The target is an HTH crp-type domain-containing protein.

Target sequence: MLGAWQGLYCFDAGRIGSGTARLARIRSGAFTEVPVPLTLHLAAADLTRCRFAISPLCQTHEALRMLRRPARHGYHRAWLRRLGRTLAGLDLSDLWLFVPRPGGYTPDFLGPPPDEPYPSIDDELARMRATDPELAREEMARSLACTPGLAASPQGRAALDDPARTVRRLADLTELAWHTLLARDWPRHRAVLAADIAHRSRQAADGGLDALLGGLHPAIGWTGRRLVLHRTGDHAEAQRPDGRGILLMPSVFAWPDVVSGFARPWQPTVIYPARGMGRLHSASAPRPAEALARLLGAQRAALLSDLTLPAATTELAARHGLAPSTVSSHLTALRTAGLLVSRRQGYFVLYERTALGDGLVAGG

Starting minibinder: SDDDEDDEFISSLRSFLKLLIDFLKKGGDPEDVRLFLRVAERHAEEYENSEKGKEIREIFEAGKKKINKLARKR

Predicted starting complex, target first:
Amino acid sequence: MLGAWQGLYCFDAGRIGSGTARLARIRSGAFTEVPVPLTLHLAAADLTRCRFAISPLCQTHEALRMLRRPARHGYHRAWLRRLGRTLAGLDLSDLWLFVPRPGGYTPDFLGPPPDEPYPSIDDELARMRATDPELAREEMARSLACTPGLAASPQGRAALDDPARTVRRLADLTELAWHTLLARDWPRHRAVLAADIAHRSRQAADGGLDALLGGLHPAIGWTGRRLVLHRTGDHAEAQRPDGRGILLMPSVFAWPDVVSGFARPWQPTVIYPARGMGRLHSASAPRPAEALARLLGAQRAALLSDLTLPAATTELAARHGLAPSTVSSHLTALRTAGLLVSRRQGYFVLYERTALGDGLVAGG
Amino acid sequence: SDDDEDDEFISSLRSFLKLLIDFLKKGGDPEDVRLFLRVAERHAEEYENSEKGKEIREIFEAGKKKINKLARKR
């Protein structure tokens, strides 16, 4: 289906910037990027240096990348809605120069792989501000090249003419973005990320690196010597870490994608969707079951409470030991009450909670 | 789009306020309704800065007034 890997979804004219709409939709308004492989050839020295980290700065960077494509990241719709017009009031224009359209290059110094497993945001911003100006210039030039004419623009030239000043400006804007987007919710985000790492640690303890690396994400393949990532990028690529090892970072903003980086001098890094990121839509402990059951009835309350992620009627019927027709009737009633919506996803009709449905279960 | 999301919430909100009204008319406990009305209020406030935020506030306040009138009789 959709031999998309070769023709219809190919971005062979360099992601962006032909005078024709090369990224134009060939189908009825859908615009799909095709993942391409990155192969990491791991030596024994790399395997002994495999590690995890949680980086507030890298998470800020991933949140900014997600803002370029909010429709692709459905788990974050409620979060974006809560921010509302606050985002529109922020002047991040200098930062947006370096967060190009999907498939483009964002400078690695904006969110470098941490040297420590759990750095503070302040330590990371200080490290970013200390970036070698020549390295920063090289990475900024590469990023600006992803958008035709941008390097020659007044803003692009100004950035490249004084890299040290530009680094400081970008760090100030990144700090502003951190405080606007993540700081309030960071303890909850960090808890989800830490729980994912704990789960991966148990996988490794139970089944070694094969279990760990093979279980991170369907887009990540492991063969005992090669790590293959099907990620957003402009060409198939192979790399050798050459003793630098591999950094693994869970993210709440990467879904549905796997993100890879970084070029020298940075440690090769794989950013993958964290297990448990669905819980970030819950704001508090669940509300008392008795009140909800009085409002909706016991079976409807149980179904509403069970819909932590979108699910089909047959799946819910099996989990609750109910006939599918009974579950269908309850789901219709919940949808009519404004507590669920349904949407088609491939061959399935999935039900999911509305903001009010989530609020009833979690207390808002 | 922002308009689609606002319209989706408006539809949800109207339907939910009707559910609470119907619950009270059937003898439901006013204290349960107060709890759920606070949930609706919090979520309506999240739309204050949206393009249809004023409409959303008006819908909520009209429903709240009707719900409070019914609840006082209880």

Every structure and change in binding described here is computed rather than measured.

## Candidate 1

True or false: making the binder swaps S12Y, E46D and S50D together is predicted to favor binding.

Result: False; predicted binding is far worse, and the starting design remains the incumbent. S12, in the binder's first helix, hydrogen-bonds to the backbone of target G338, while binder E46 and S50 make no lasting contact. Tyrosine may be too bulky here, but the variant cannot be placed reliably and no swap is isolated.

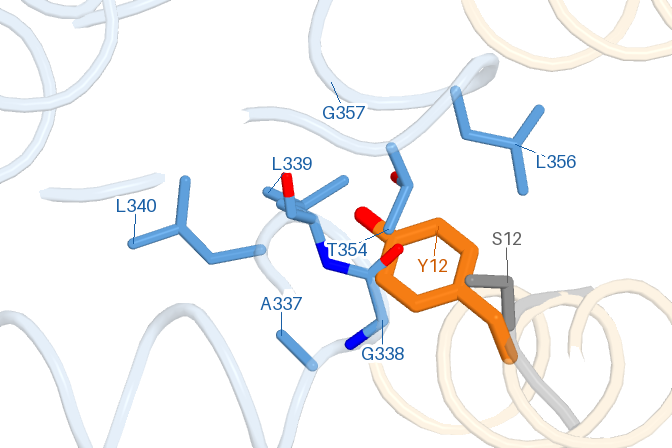
S12Y near target G338 and T354, with the old side chain gray, the new one orange and target residues blue. Dashes in these pictures mark polar contacts in a single prediction; only those that persist from model to model count as bonds in the text.

## Candidate 2

Is the S15G variant predicted to be a stronger binder than the incumbent?

Result: Yes, stronger, and it becomes the incumbent. Serine in this first-helix position hydrogen-bonds to the backbone of target T336 and rests against A337; glycine only grazes that stretch. Lost contacts do not explain a gain, though removing the side chain may let the helix settle better.

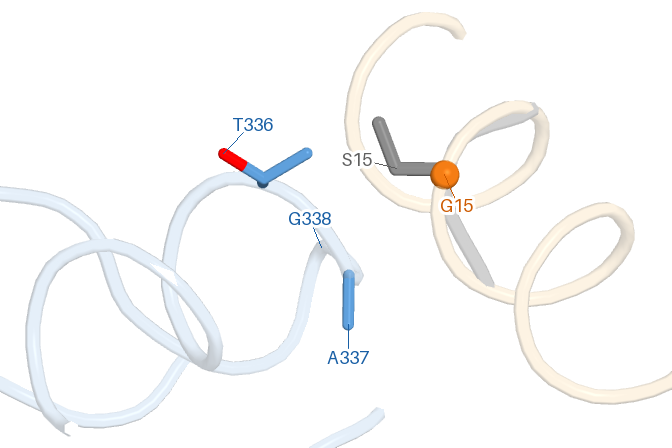
S15G beside target T336, A337 and G338.

## Candidate 3

True or false: adding S12Q, L19F and H43V changes predicted binding very little.

Result: False; predicted binding improves, and all three swaps join S15G in the incumbent. Binder Q12 gives up serine's hydrogen bond but lies against target G338 and T354. F19 keeps leucine's contacts with target L295 and A337 and also reaches L296. In the second helix, V43 stays against target A355 and L356 without histidine's hydrogen bond. Elsewhere, binder E31 meets target R279, and binder L20 eases off target L295. Better nonpolar packing plausibly helps, but no single swap can take the credit.

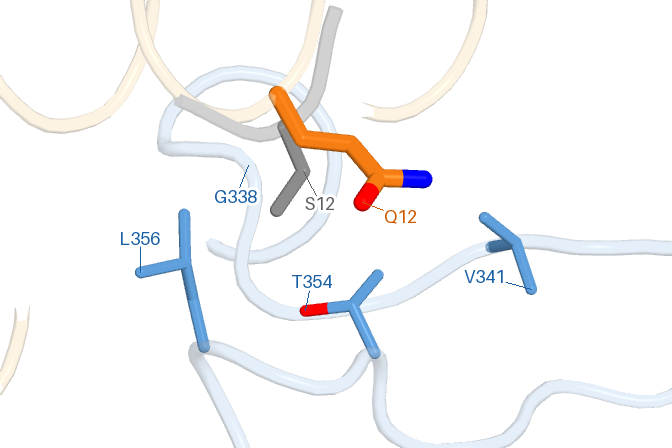
S12Q near target G338 and T354.

## Candidate 4

Should we expect the G28E variant to bind worse than the incumbent?

Result: Yes, it is predicted to be worse, so the incumbent stays. This loop glycine brushes target Y75 and W255, whereas glutamate finds no steady partner. The binder shifts, losing its D29 hydrogen bonds to target G276 and M277 and its E31 salt bridge to target R275. The loop may need glycine's backbone flexibility.

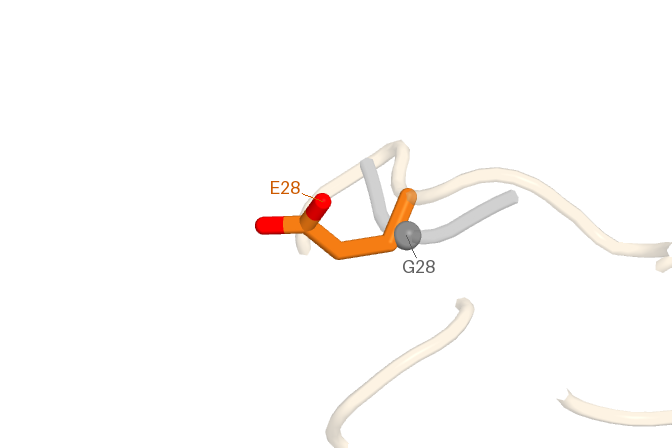
G28E, with no target residue close enough to draw.

## Candidate 5

Does R34S improve predicted binding, or is it a liability?

Result: Neither; it is about neutral and is not kept. R34, in the binder's second helix, sits near target R275. Serine removes that pairing of like charges but makes no contact of its own, and binder F23 loses touch with target R294. Any relief from repulsion seems small or offset.

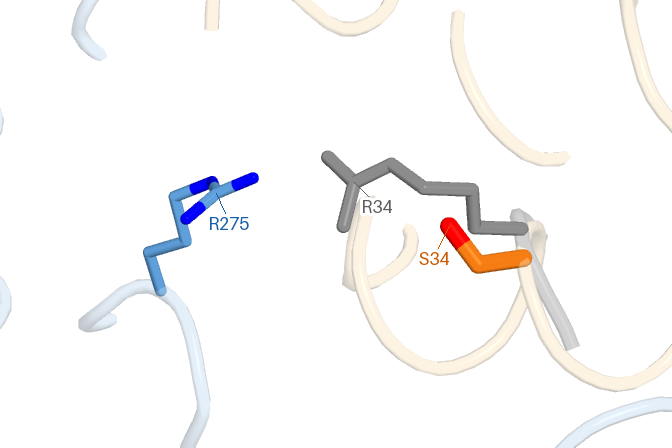
R34S near target R275.

## Candidate 6

True or false: relative to the incumbent, E31K is expected to favor binding.

Result: False; predicted binding is essentially unaffected, and the incumbent stands. E31, in the second helix, forms salt bridges with target R275 and R279, which lysine cannot do. The binder shifts and sheds hydrogen bonds from its D29 and R72, while its E5 and Y47 pick up target R81, perhaps in compensation.

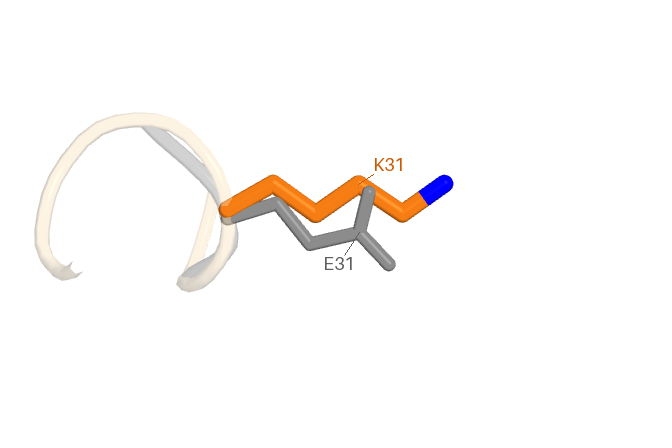
E31K, with no target residue within drawing range.

## Candidate 7

Is the E31Q variant modelled as a stronger binder than the incumbent?

Result: No, about equivalent, so E31 stays. Neutral glutamine also gives up the salt bridges, and the binder again shifts and loses the same hydrogen bonds. This time nothing replaces them, which suggests that these attractive-looking polar contacts contribute little overall.

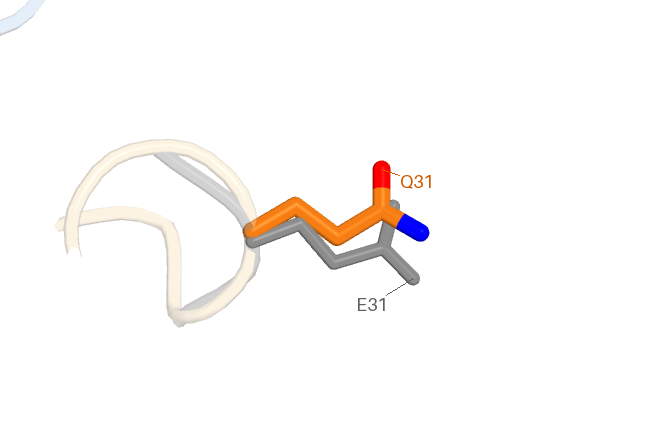
E31Q, with no target residue near enough to show.

## Candidate 8

True or false: compared with the incumbent, R74Q changes predicted binding very little.

Result: True, and the swap is not carried forward. The binder's last residue, R74, hydrogen-bonds through its backbone to target R200 and leans on P218. Glutamine holds neither, and the shifted binder loses links from its D29 and E31. This tail contact looks dispensable too.

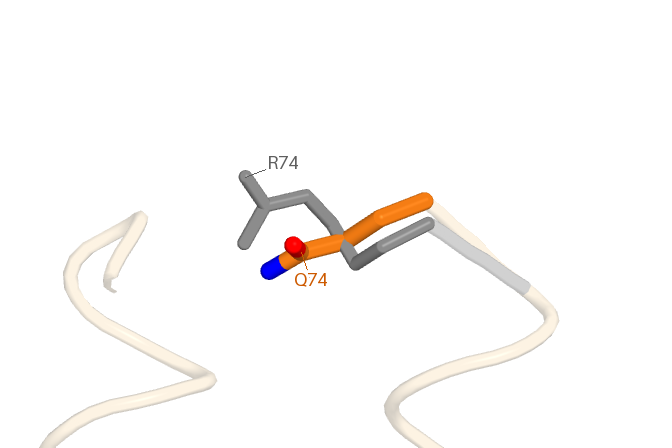
R74Q, with no target residue close enough to appear.

## Candidate 9

In deciding what to keep, should we expect F19Q to bind worse than the incumbent?

Result: Yes, predicted binding is worse, and F19 stays. Its ring covers target L295, L296 and A337, while glutamine retains only A337. The binder shifts, bringing its L20 against target L295 and breaking links from its D29 and E31. A polar amide is probably a poor partner for the target's leucines.

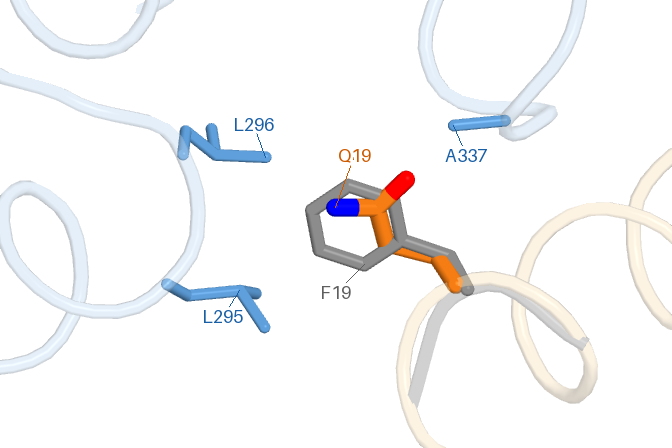
F19Q beside target L295, L296 and A337.

## Candidate 10

Does combining G27L, D29S and K73M improve predicted binding, or is it a liability?

Result: It is a large predicted liability, and the incumbent holds. In the binder's loop, the G27 backbone bonds to target W255, and D29 to target Y75 and the G276–G278 backbone. In the third helix, the K73 backbone bonds to target Q203. The variant has no dependable placement; a distorted loop is plausible, but the swaps cannot be separated.

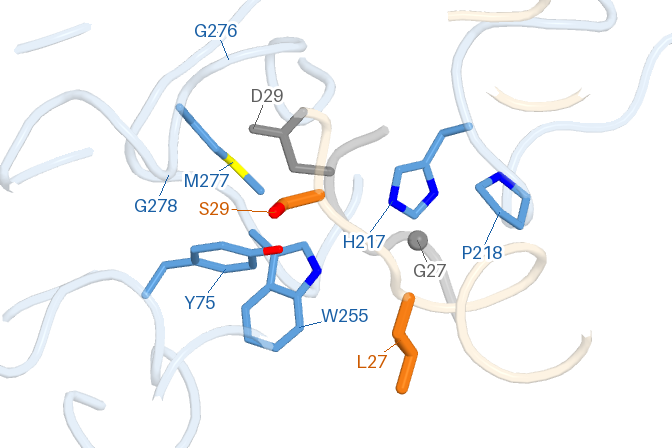
D29S and G27L near target Y75, W255 and G276–G278.

## Candidate 11

True or false: D29N, D32S and A40V together are predicted to favor binding.

Result: False; they disfavor it in the prediction and are dropped. Binder N29 loses aspartate's hydrogen bonds. In the second helix, D32 bonds to target Y75 and forms a salt bridge with R294, which serine only skims. V40 sits more firmly on target L356 than alanine does, while binder E31 loses its salt bridges. The combined polar losses may outweigh the added packing.

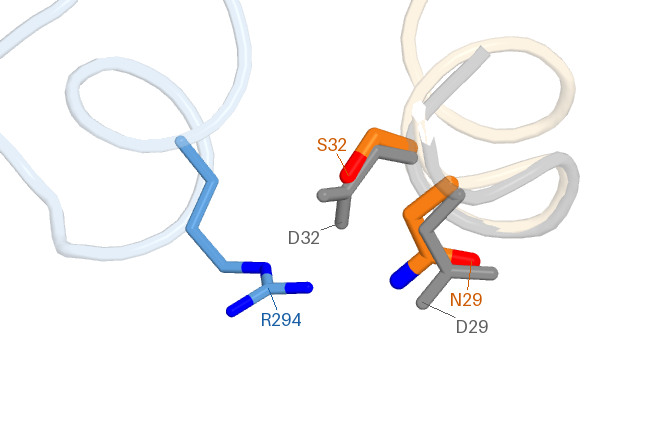
D29N and D32S with target R294.

## Candidate 12

Is the variant with F9W, Q12R and F19N predicted to be a stronger binder than the incumbent?

Result: No, far weaker, so it is set aside. Along the incumbent's first helix, F9 meets target L356, Q12 meets target G338 and T354, and F19 covers the target's L295 patch. No reliable binding arrangement emerges for the variant. F19Q makes the polar N19 a suspect, though the larger residues at 9 and 12 could also interfere.

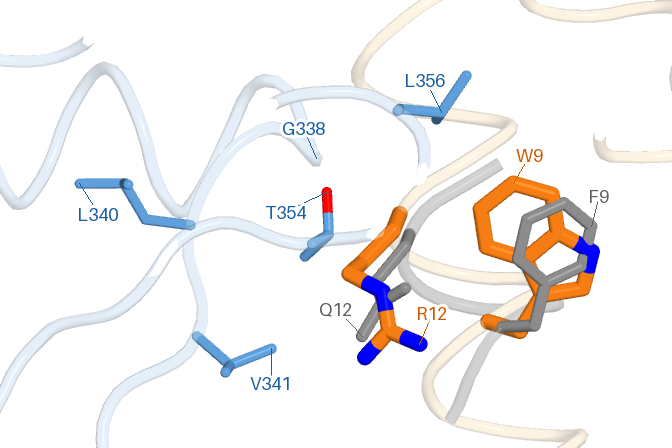
Q12R and F9W near target G338, T354 and L356.

## Candidate 13

True or false: F23W changes the incumbent's predicted binding very little.

Result: True, and F23 is retained. This first-helix phenylalanine lies against target R294 and L295. Tryptophan keeps the L295 contact and hydrogen-bonds to the R294 backbone, while binder F36 loses target L292. The site appears to accept either aromatic side chain.

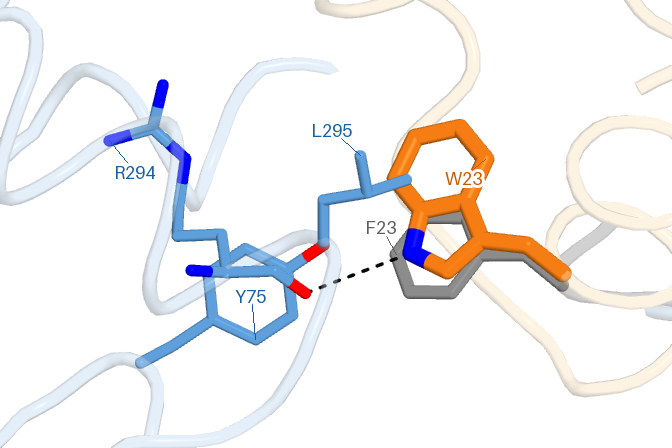
F23W near target Y75, R294 and L295.

## Candidate 14

Should a variant carrying E8I, L13W and F23W be expected to bind worse than the incumbent?

Result: Yes, it is predicted to be worse, and none of these first-helix swaps is kept. Binder position 8 has no stable contact either way, W13 presses on target L356 where leucine only grazes it, and W23 retains target R294 and L295. However, binder F9 loses target L356, and binder R72 and K73 release target Q203. Since F23W alone is neutral, W13 displacing F9 is one possible explanation.

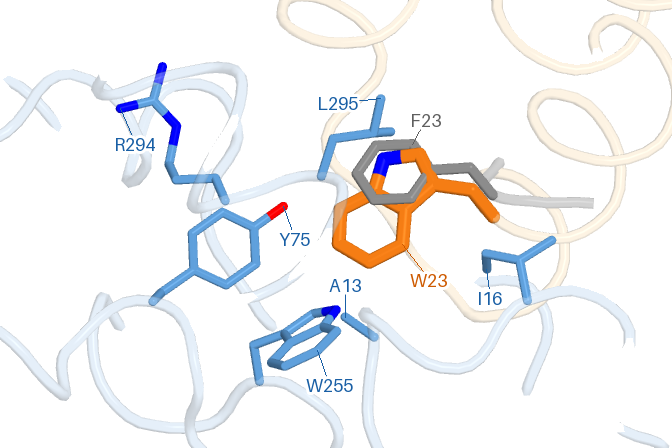
F23W among target Y75, W255, R294 and L295.

## Candidate 15

Does F36L improve modelled binding, or is it a liability?

Result: It is a predicted liability, so F36 stays. From the second helix, its ring contacts target A291, L292, L295, L360 and G364. Leucine trades target G364 for P288. Binder D32 and L35 gain contacts, while binder E31 and K73 lose some. These exchanges do not clearly explain the decline; the broader ring may simply fill the site better.

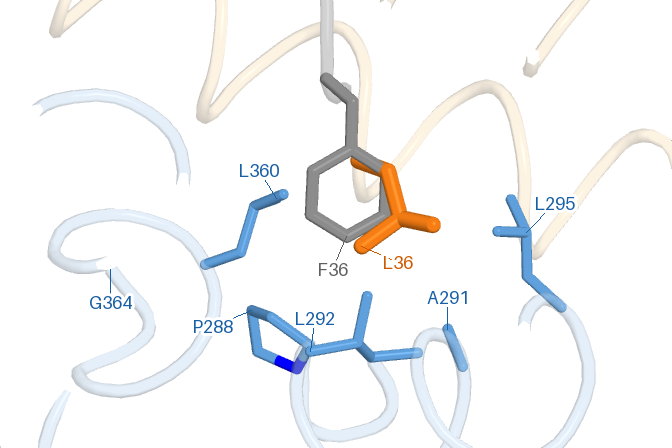
F36L among target A291, L292, L295 and L360.

## Candidate 16

True or false: L20W, G27H and D32W together are expected to favor binding.

Result: False; predicted binding is far worse, and the incumbent remains. Binder L20 lightly touches target L295, binder G27 bonds to target W255, and binder D32 engages target Y75 and R294. The variant cannot be positioned with confidence. Crowding, a strained loop or the missing charge could each contribute.

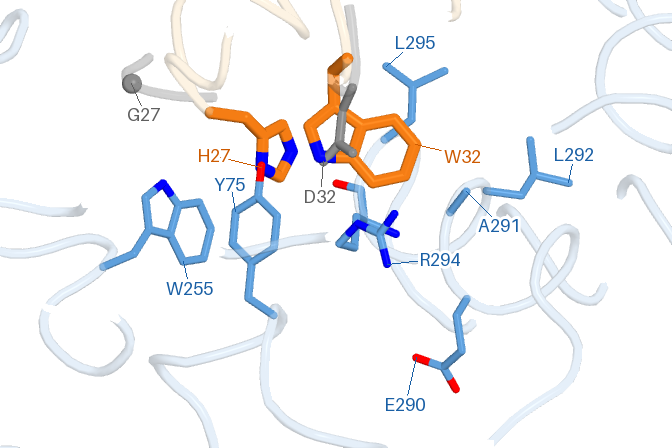
D32W and G27H near target Y75, W255 and R294.

## What does this target want?

The best design is candidate 3, carrying S12Q, S15G, L19F and H43V. It is predicted to bind far better than the start, with a confidently modelled interface.

Final sequence: SDDDEDDEFISQLRGFLKFLIDFLKKGGDPEDVRLFLRVAERVAEEYENSEKGKEIREIFEAGKKKINKLARKR

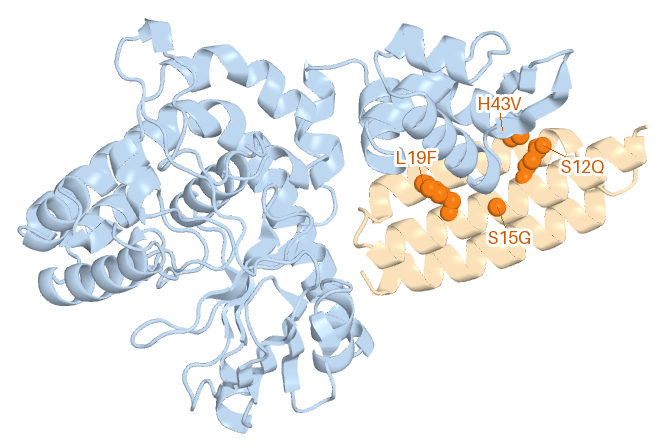
The final complex, with the target pale blue, the binder pale orange and the changed side chains as orange spheres.

The predictions favor a nonpolar face on the binder's first two helices. Binder F9, F16, F19, F23, F36, V39 and V43 cover a surface rich in target leucines, including L295, L296, L339, L356 and L360. Single swaps support phenylalanine over glutamine at 19 and over leucine at 36, either phenylalanine or tryptophan at 23, and glycine at 15 and 28. Binder Q12 and V43 are supported only as part of a group.

Beside that face, the predictions favor keeping binder G27, D29 and D32, which offer hydrogen bonds and a negative charge for target R294, although this evidence comes from combined swaps. The charges at binder positions 31, 34 and 74 appear to matter little. The changes to avoid are a polar residue at 19, a smaller one at 36 and, probably, larger side chains in place of the loop glycines.